# Fitting a nanobody to the mixed surface of a MoaD family protein

How does one binder satisfy charged side chains, exposed backbone and hydrophobic patches on the same small face? That was the problem posed by this site on a MoaD family protein from Eubacteriales Family XIII. Incertae Sedis. Covering nonpolar surface releases water, but covering a polar group is costly unless it finds a new partner.

Target (possibly one domain of the protein): MKIKYFAYYRQDTGRKSEELDLAPLTVLELLRYLGQRYGKRFSDRILYRGGEDINHQVIVLLNGRNIDFLQGNETIVQREDEVLLFPRIAGG

Starting nanobody: EVQLVESGGGQVETGGSLRLSCQASGSSVSIDDDAWFRQRPGKEREFVATIDDDGEYITYGSSVKGRFTISRDNAKSTVYLQMNSLKPEDTAVYYCYADWEYTYSWGQGTQVTVSS

In silico complex, binder last:
């Protein structure tokens, strides 16, 4: 699966993108994995309540679809999938 | 500070075309990634397209793939969205996004209305 990091997520991870060879998992499980991989600053930006939820300040796209229109936290990421992480700003 | 100024919105008939522009102004910074999002009435903001700084990475939302084309002109600090074969469900406020280094900006949005 491919992960692409936008804006300050690039600073948190030190990368624009990466390929991960993981078995299929939920988006929440994937973000927990990434939070452990890159440390507390990144984890706090993408997760909420100690990793029980995805932080609402991140936009998570699975193959160009916001997971809010799918199964949210329980949306399954496949090995071939692409995940984009955009920062959400309350627009106005 | 970089400001994003959208233009090209308006009203068009089903099957028509529009071209949106988003110009980054007030800065000499090199934009890393551009994107377009839209918000349809009563819906949450939806991803439309993204393009990286050299145009080698492009991704489209499934509802627009094959009909919309994202492009950028680095000399003008401008990203474009060519919208063809427009449908009433494309009616939305379209927002541009740009980031550079570790910061980003959203435009204020431009209205697109597709009449049947």
């Amino acid at each position: 699966m491919k992960i692409k990091y936008f804006a300050y997520y690039r600073q948190d991870t030190g990368r624009k993108s990466e390929e991960l060879d993981l078995a299929p998992l939920t988006v929440l499980e994937l973000l927990r994995y990434l939070g452990q991989r890159y440390g507390k600053r990144f984890s706090d930006r993408i997760l909420y309540r100690g990793g029980e939820d995805i932080n609402h300040q991140v936009i998570v796209l699975l193959n160009g679809r916001n997971i809010d229109f799918l199964q949210g936290n329980e949306t399954i990421v496949q090995r071939e999938d692409e995940v984009l992480l955009f920062p959400r700003i309350a627009g106005g | 500070e970089v400001q994003l100024v959208e233009s090209g919105g308006g009203q068009v008939e089903t099957g028509g075309s529009l071209r949106l522009s988003c110009q980054a102004s007030g800065s000499s910074v090199s934009i890393d990634d551009d994107a377009w999002f839209r918000q349809r009435p009563g819906k949450e903001r939806e991803f439309v397209a993204t393009i990286d700084d050299d145009g080698e990475y492009i991704t489209y939302g499934s509802s627009v793939k094959g009909r919309f084309t994202i492009s950028r002109d680095n000399a003008k600090s401008t990203v474009y969205l060519q919208m063809n074969s427009l449908k009433p469900e494309d009616t939305a406020v379209y927002y541009c996004y740009a980031d550079w280094e570790y910061t980003y900006s959203w435009g204020q949005g431009t209205q697109v209305t597709v009449s049947s």

All structures and binding outcomes here were computed, not measured. Numbering runs sequentially along each chain, with no antibody scheme. Every substitution was in the nanobody, and each mutant was built from and compared with the current lead, the best design up to that point.

## The strand face and the neighboring loop

Y57W, in CDR2, was predicted to bind better and became the current lead. Tyrosine had rested against target K4 and E82 and hydrogen-bonded to E82. Tryptophan preserved all of this and also reached target K2 and S17, while binder T59 settled against E82. Lysines have long nonpolar stems, so a broader ring that could still donate a hydrogen bond probably suited this patch.

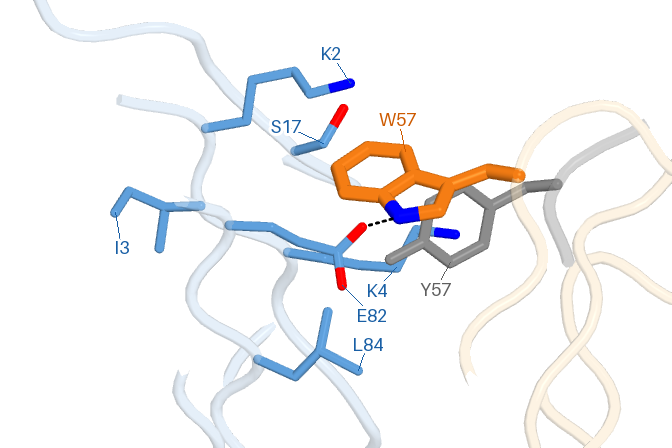
Y57W near target K2, K4, S17 and E82, with the old side chain gray, the new one orange and target residues blue. Here and below, any dashes link polar atoms that lie close in one sampled model; a bond that most other predictions lack is treated as absent in the text.

With D99Y in CDR3, the nanobody was predicted to bind much worse. Aspartate had hydrogen-bonded to the target's A7 backbone and formed a salt bridge with R10. Tyrosine found hydrogen bonds to the target's Y8 backbone and Q11, but the pose shifted. Binder D32 and D33 lost salt bridges, suggesting that making room for the ring disturbed its neighbors.

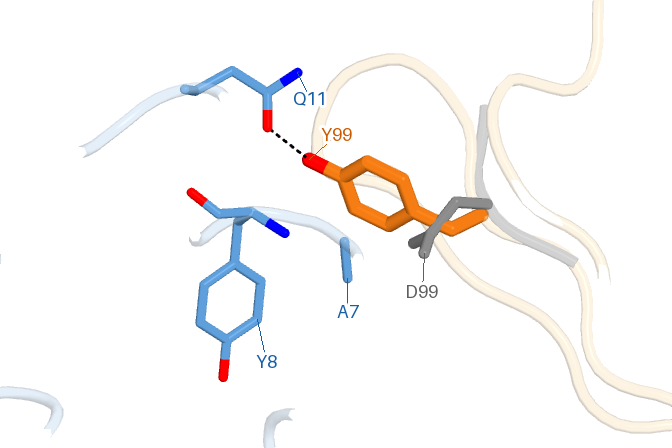
D99Y with target A7, Y8 and Q11, the old binder overlaid on the new pose.

The CDR2 mutant T59L was predicted to bind worse. Leucine kept contact with target L84 and reached N63 and G64, but had no hydroxyl for threonine's hydrogen bond to E82. Binder D33, W57 and Y97 also lost some packing, so the extra hydrophobic bulk apparently did not pay for what it displaced.

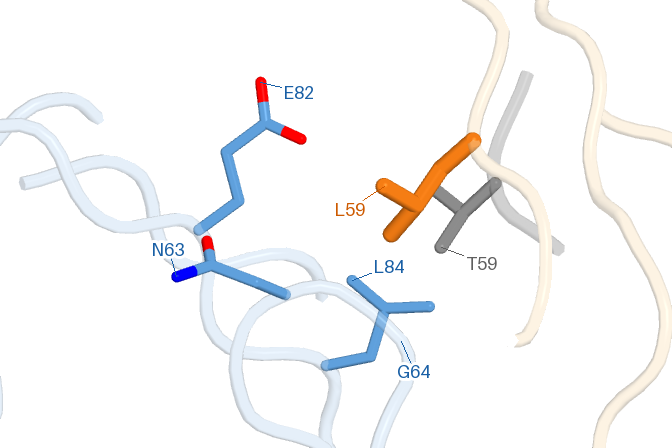
T59L beside target N63, G64, E82 and L84.

D99W was predicted to bind far worse. No reliable pose emerged, so there were no new contacts to weigh against aspartate's bonds to target A7 and R10. As with tyrosine, crowding was a plausible cause.

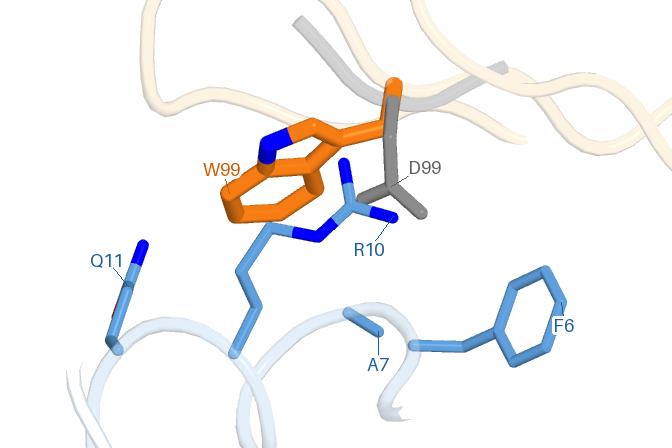
D99W superimposed on the earlier design's pose, with target F6, A7, R10 and Q11.

Y97W, also in CDR3, was predicted to bind better and was carried forward. Both rings lay against target F6 and F86, and tryptophan gave up tyrosine's hydrogen bond to the A7 backbone. The contacts alone did not explain the gain, though a larger ring may have covered those phenylalanines more fully.

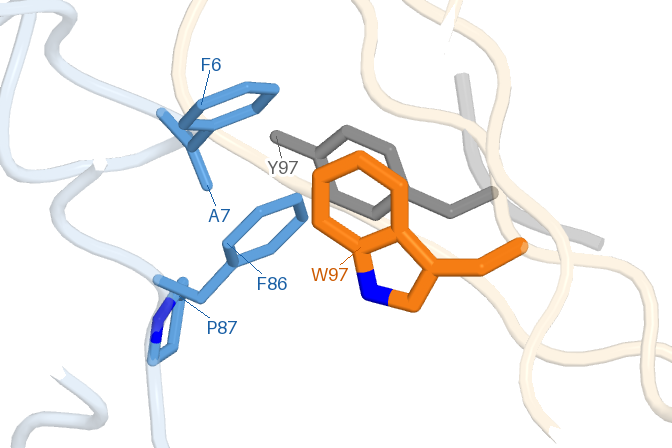
Y97W among target F6, A7, F86 and P87.

## The helical turn and the lysine patch

Combining D52M in CDR2 with Y102G in CDR3 gave a mutant predicted to bind much worse. Aspartate had only grazed target K4, whereas methionine pressed against K4 and F6. Glycine retained the backbone-to-backbone hydrogen bond with target Y8 but lost tyrosine's packing on R10 and Q11. Binder D99 also lost its salt bridge to R10. Neither substitution could be blamed individually.

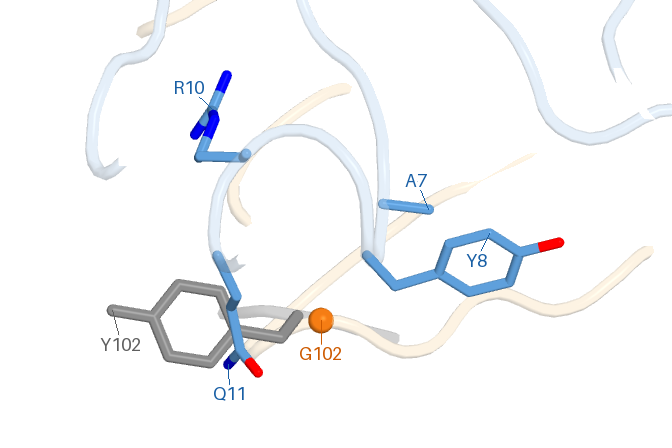
Y102G with target A7, Y8, R10 and Q11.

Y102V alone was predicted to bind worse. Valine touched target Y8 and Q11, but the R10 contact and the backbone hydrogen bond to Y8 disappeared. Its branching close to the main chain may have hindered that backbone pairing.

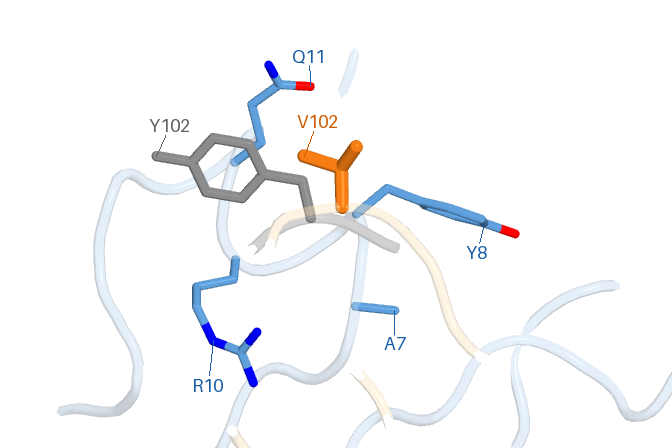
Y102V facing target A7, Y8, R10 and Q11.

D52E was predicted to bind about as well as the current lead and was not kept. The longer side chain turned a glancing contact with target K4 into a salt bridge. That may have added little because exposed charges are already well solvated, and binder D33 already paired with K4.

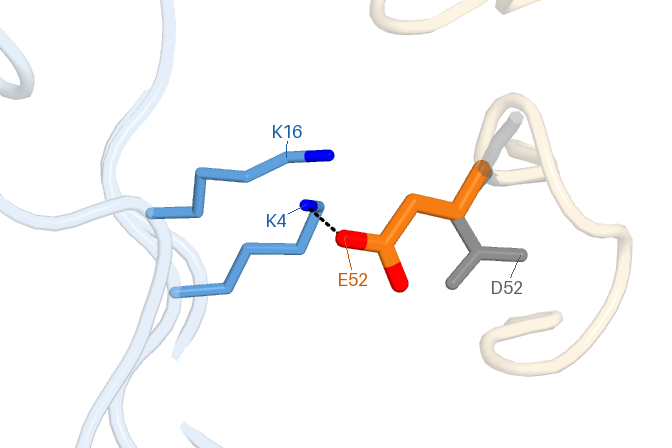
D52E near target K4 and K16.

For D52M together with the CDR3 substitution E101D, the prediction was much worse binding. Methionine again lay against target K4, and binder D33 lost its salt bridge to that lysine. E101 had made a hydrogen bond involving backbone with target R10, while D101 only brushed A7 and R10. Methionine was now common to both poorly performing pairs, which made it suspect without isolating its effect.

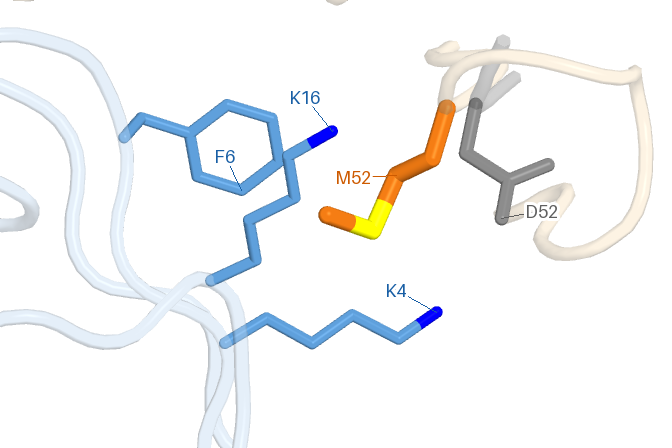
D52M with target K4, F6 and K16.

## The proline loop and the surrounding polar contacts

The CDR3 pair Y102G and Y104F was predicted to bind better, and both substitutions entered the current lead. Y104 had contacted target A7, Y8 and P87. Phenylalanine left Y8, kept A7 and P87, and reached I89 and A90, an entirely nonpolar set of partners. G102 gave up the packing on target R10 and Q11 but held the backbone bond to Y8. Binder E101 gained a hydrogen bond involving backbone with Q11, and D99 lost its R10 salt bridge. Better seating of the loop could explain the result, but the credit belonged to the pair.

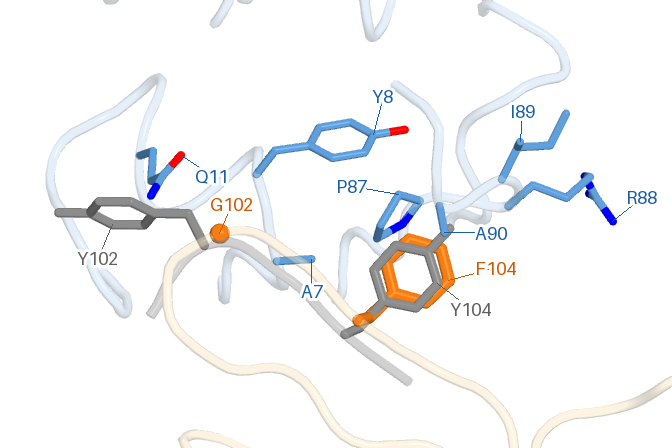
Y104F and Y102G with target A7, Y8, Q11 and the P87 to A90 stretch.

F104V was predicted to bind far worse. Of phenylalanine's partners on the target, valine retained only I89, and binder G102 lost its backbone bond to Y8. The ring may have been positioning CDR3 as well as covering the patch.

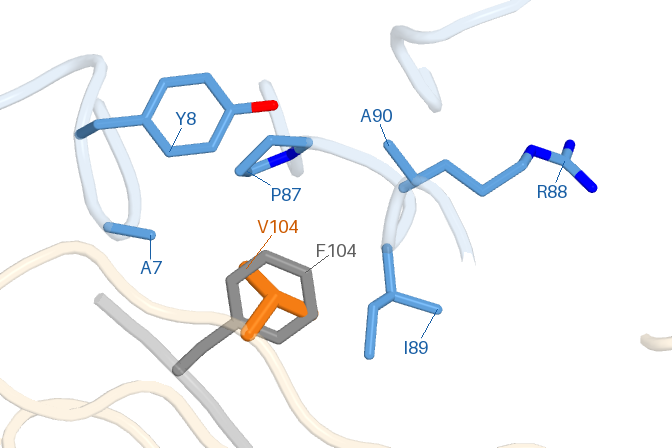
F104V with target A7, Y8, P87, I89 and A90.

A mutant carrying D99Y and F104I was also predicted to bind much worse. Isoleucine kept phenylalanine's partners and added target Y8. Tyrosine lay against A7 and Y8 without aspartate's hydrogen bond, and binder D32 and D33 lost salt bridges to R10 and K4, respectively. Since D99Y had done similar damage alone, this said little about isoleucine.

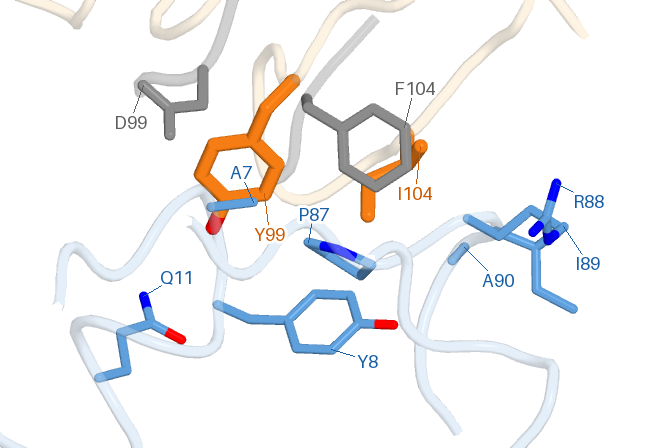
F104I and D99Y with target A7, Y8, Q11, P87, I89 and A90.

F104S was predicted to bind worse. Serine scarcely reached target A7 and I89, leaving the nonpolar patch largely uncovered, and binder A35 lost contact with F86. The penalty was milder than valine's, perhaps because the backbone bond at binder G102 survived.

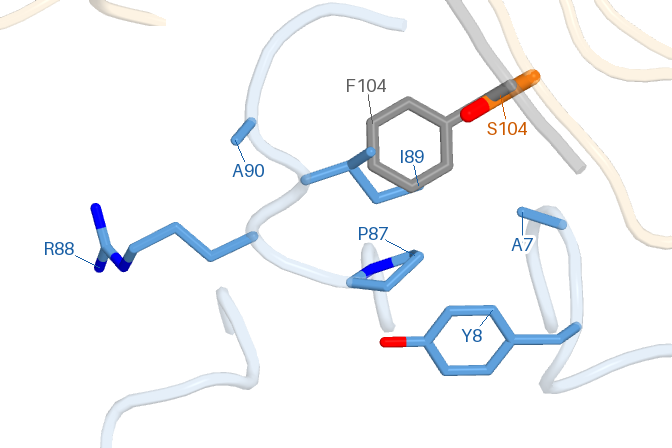
F104S near target A7, P87, I89 and A90.

Pairing D33N in CDR1 with D52V produced a design predicted to bind far worse. Asparagine still touched target F6 but could not maintain aspartate's salt bridges to K4 and R10. Valine exchanged a marginal K4 contact for packing on F6. Removing negative charge beside basic target residues was a likely cause, although the substitutions were not separated.

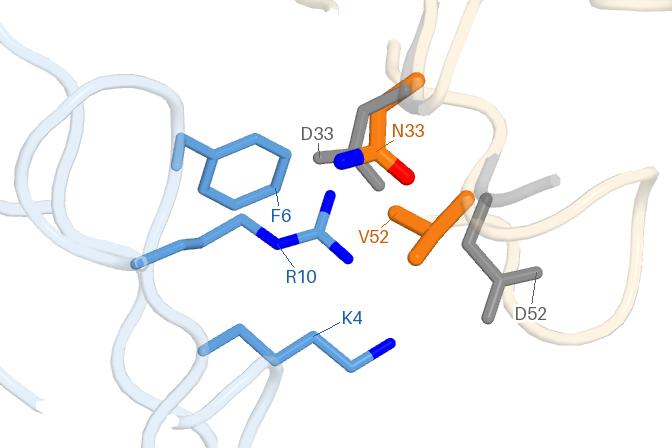
D33N and D52V with target K4, F6 and R10.

T59H with E101T was predicted to bind much worse. Histidine reproduced threonine's hydrogen bond to target E82 and its packing on E82 and L84. T101 lost the hydrogen bond to Q11, and binder G102 lost its bond to Y8. New salt bridges elsewhere, from binder E44 to target R88 and D99 to R10, did not rescue the mutant. The contacts hinted at disturbed CDR3 backbone pairing without establishing which substitution was responsible.

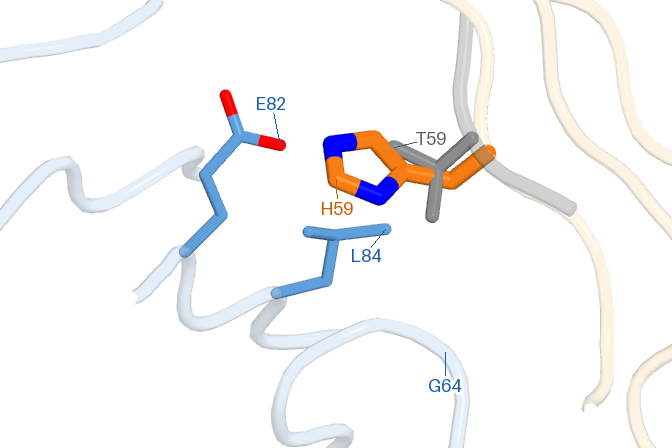
T59H beside target G64, E82 and L84.

Much worse binding was predicted for F104L. Leucine still contacted target A7, P87 and I89, but missed A90. Binder G102 again lost its backbone bond to Y8, and D32 lost packing on R10. Hydrophobicity alone seemed insufficient here, and the ring's flat shape and reach probably mattered.

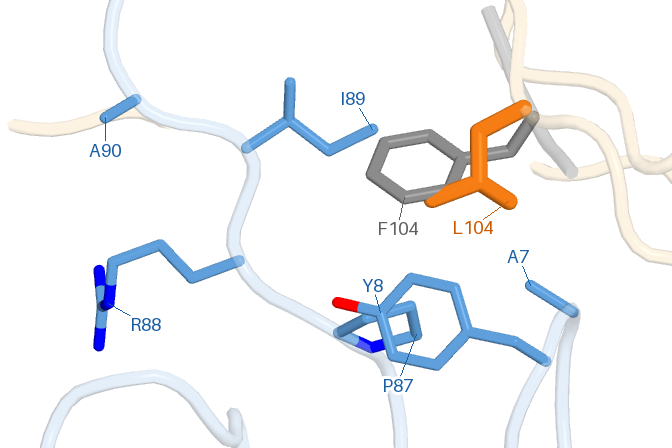
F104L with target A7, Y8, P87, I89 and A90.

W57D combined with the reversion G102Y was predicted to bind far worse. Aspartate replaced tryptophan's broad packing with salt bridges to target K2 and K4, but put a negative charge near E82, and binder D33 lost its own bridge to K4. Y102 recovered contact with target R10 and Q11, while binder E101 lost its Q11 hydrogen bond. Charge repulsion and lost packing were plausible causes, though the reversion may have contributed.

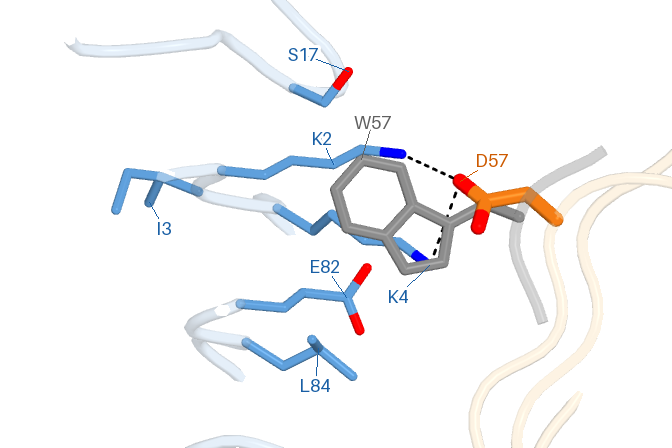
W57D among target K2, K4, S17 and E82.

## CDR3 beside the target's alanine

D99S left predicted binding about the same and was not adopted. Serine stayed against target A7 without aspartate's hydrogen bond to its backbone, and binder D54 gained a salt bridge to K16. In this background, where D99 no longer paired with R10, small size appeared more important than charge.

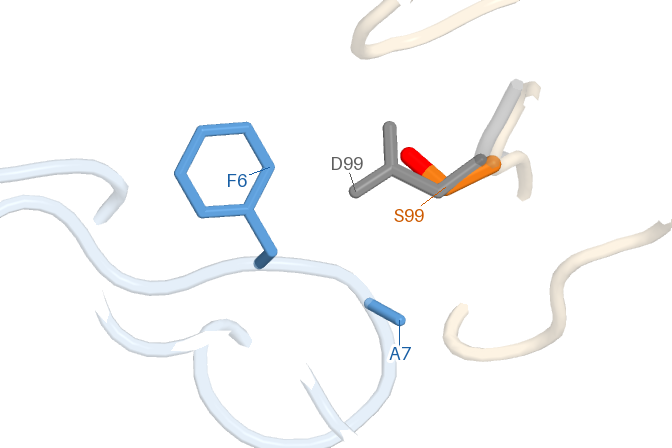
D99S with target F6 and A7.

T103K made essentially no difference to predicted binding, and the current lead stood. Threonine and lysine both merely skimmed target A7, so the added length and charge probably had little to act on.

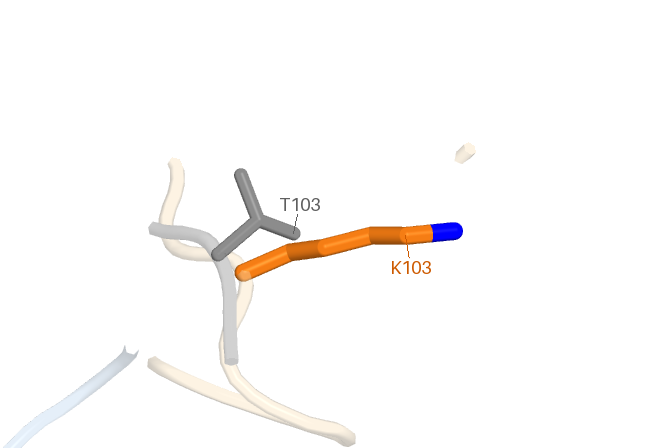
T103K, with no target residue close enough to be drawn.

## The assembled interface

The best design carried Y57W, Y97W, Y102G and Y104F. It was predicted to bind far better than the starting nanobody, with a confidently modelled interface.

Final nanobody: EVQLVESGGGQVETGGSLRLSCQASGSSVSIDDDAWFRQRPGKEREFVATIDDDGEWITYGSSVKGRFTISRDNAKSTVYLQMNSLKPEDTAVYYCWADWEGTFSWGQGTQVTVSS

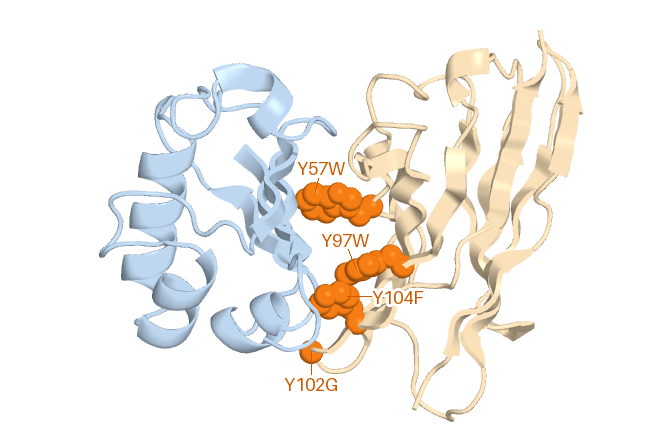
The whole final complex, with the target pale blue, the binder pale orange and side chains that differ from the start as orange spheres.

The predictions favored aromatic side chains at the main packing sites. Binder W57 covered the stems of target K2 and K4 while hydrogen-bonding to E82. W97 lay on target F6 and F86, with A35, F37 and F47 also surrounding F86. F104 spanned target A7, P87, I89 and A90, where valine, leucine and serine all fared worse.

Around those rings, the favored designs kept binder D32 and D33 paired with the target's basic residues, both with R10 and D33 also with K4. They retained T59 beside target E82, a small residue at binder position 99, and the backbone hydrogen bond from position 102 to target Y8. Glycine at 102 was favored only in combination with F104.

The predictions argued against large rings at binder position 99, leucine at 59 and valine at 102. With less certainty, because these changes came in pairs, they also discouraged removing the acids at 33 and 52, replacing E101, or placing an acid at 57. Extra salt bridges were no guarantee of better predicted binding, which tended to go with well-fitted rings and intact backbone pairing.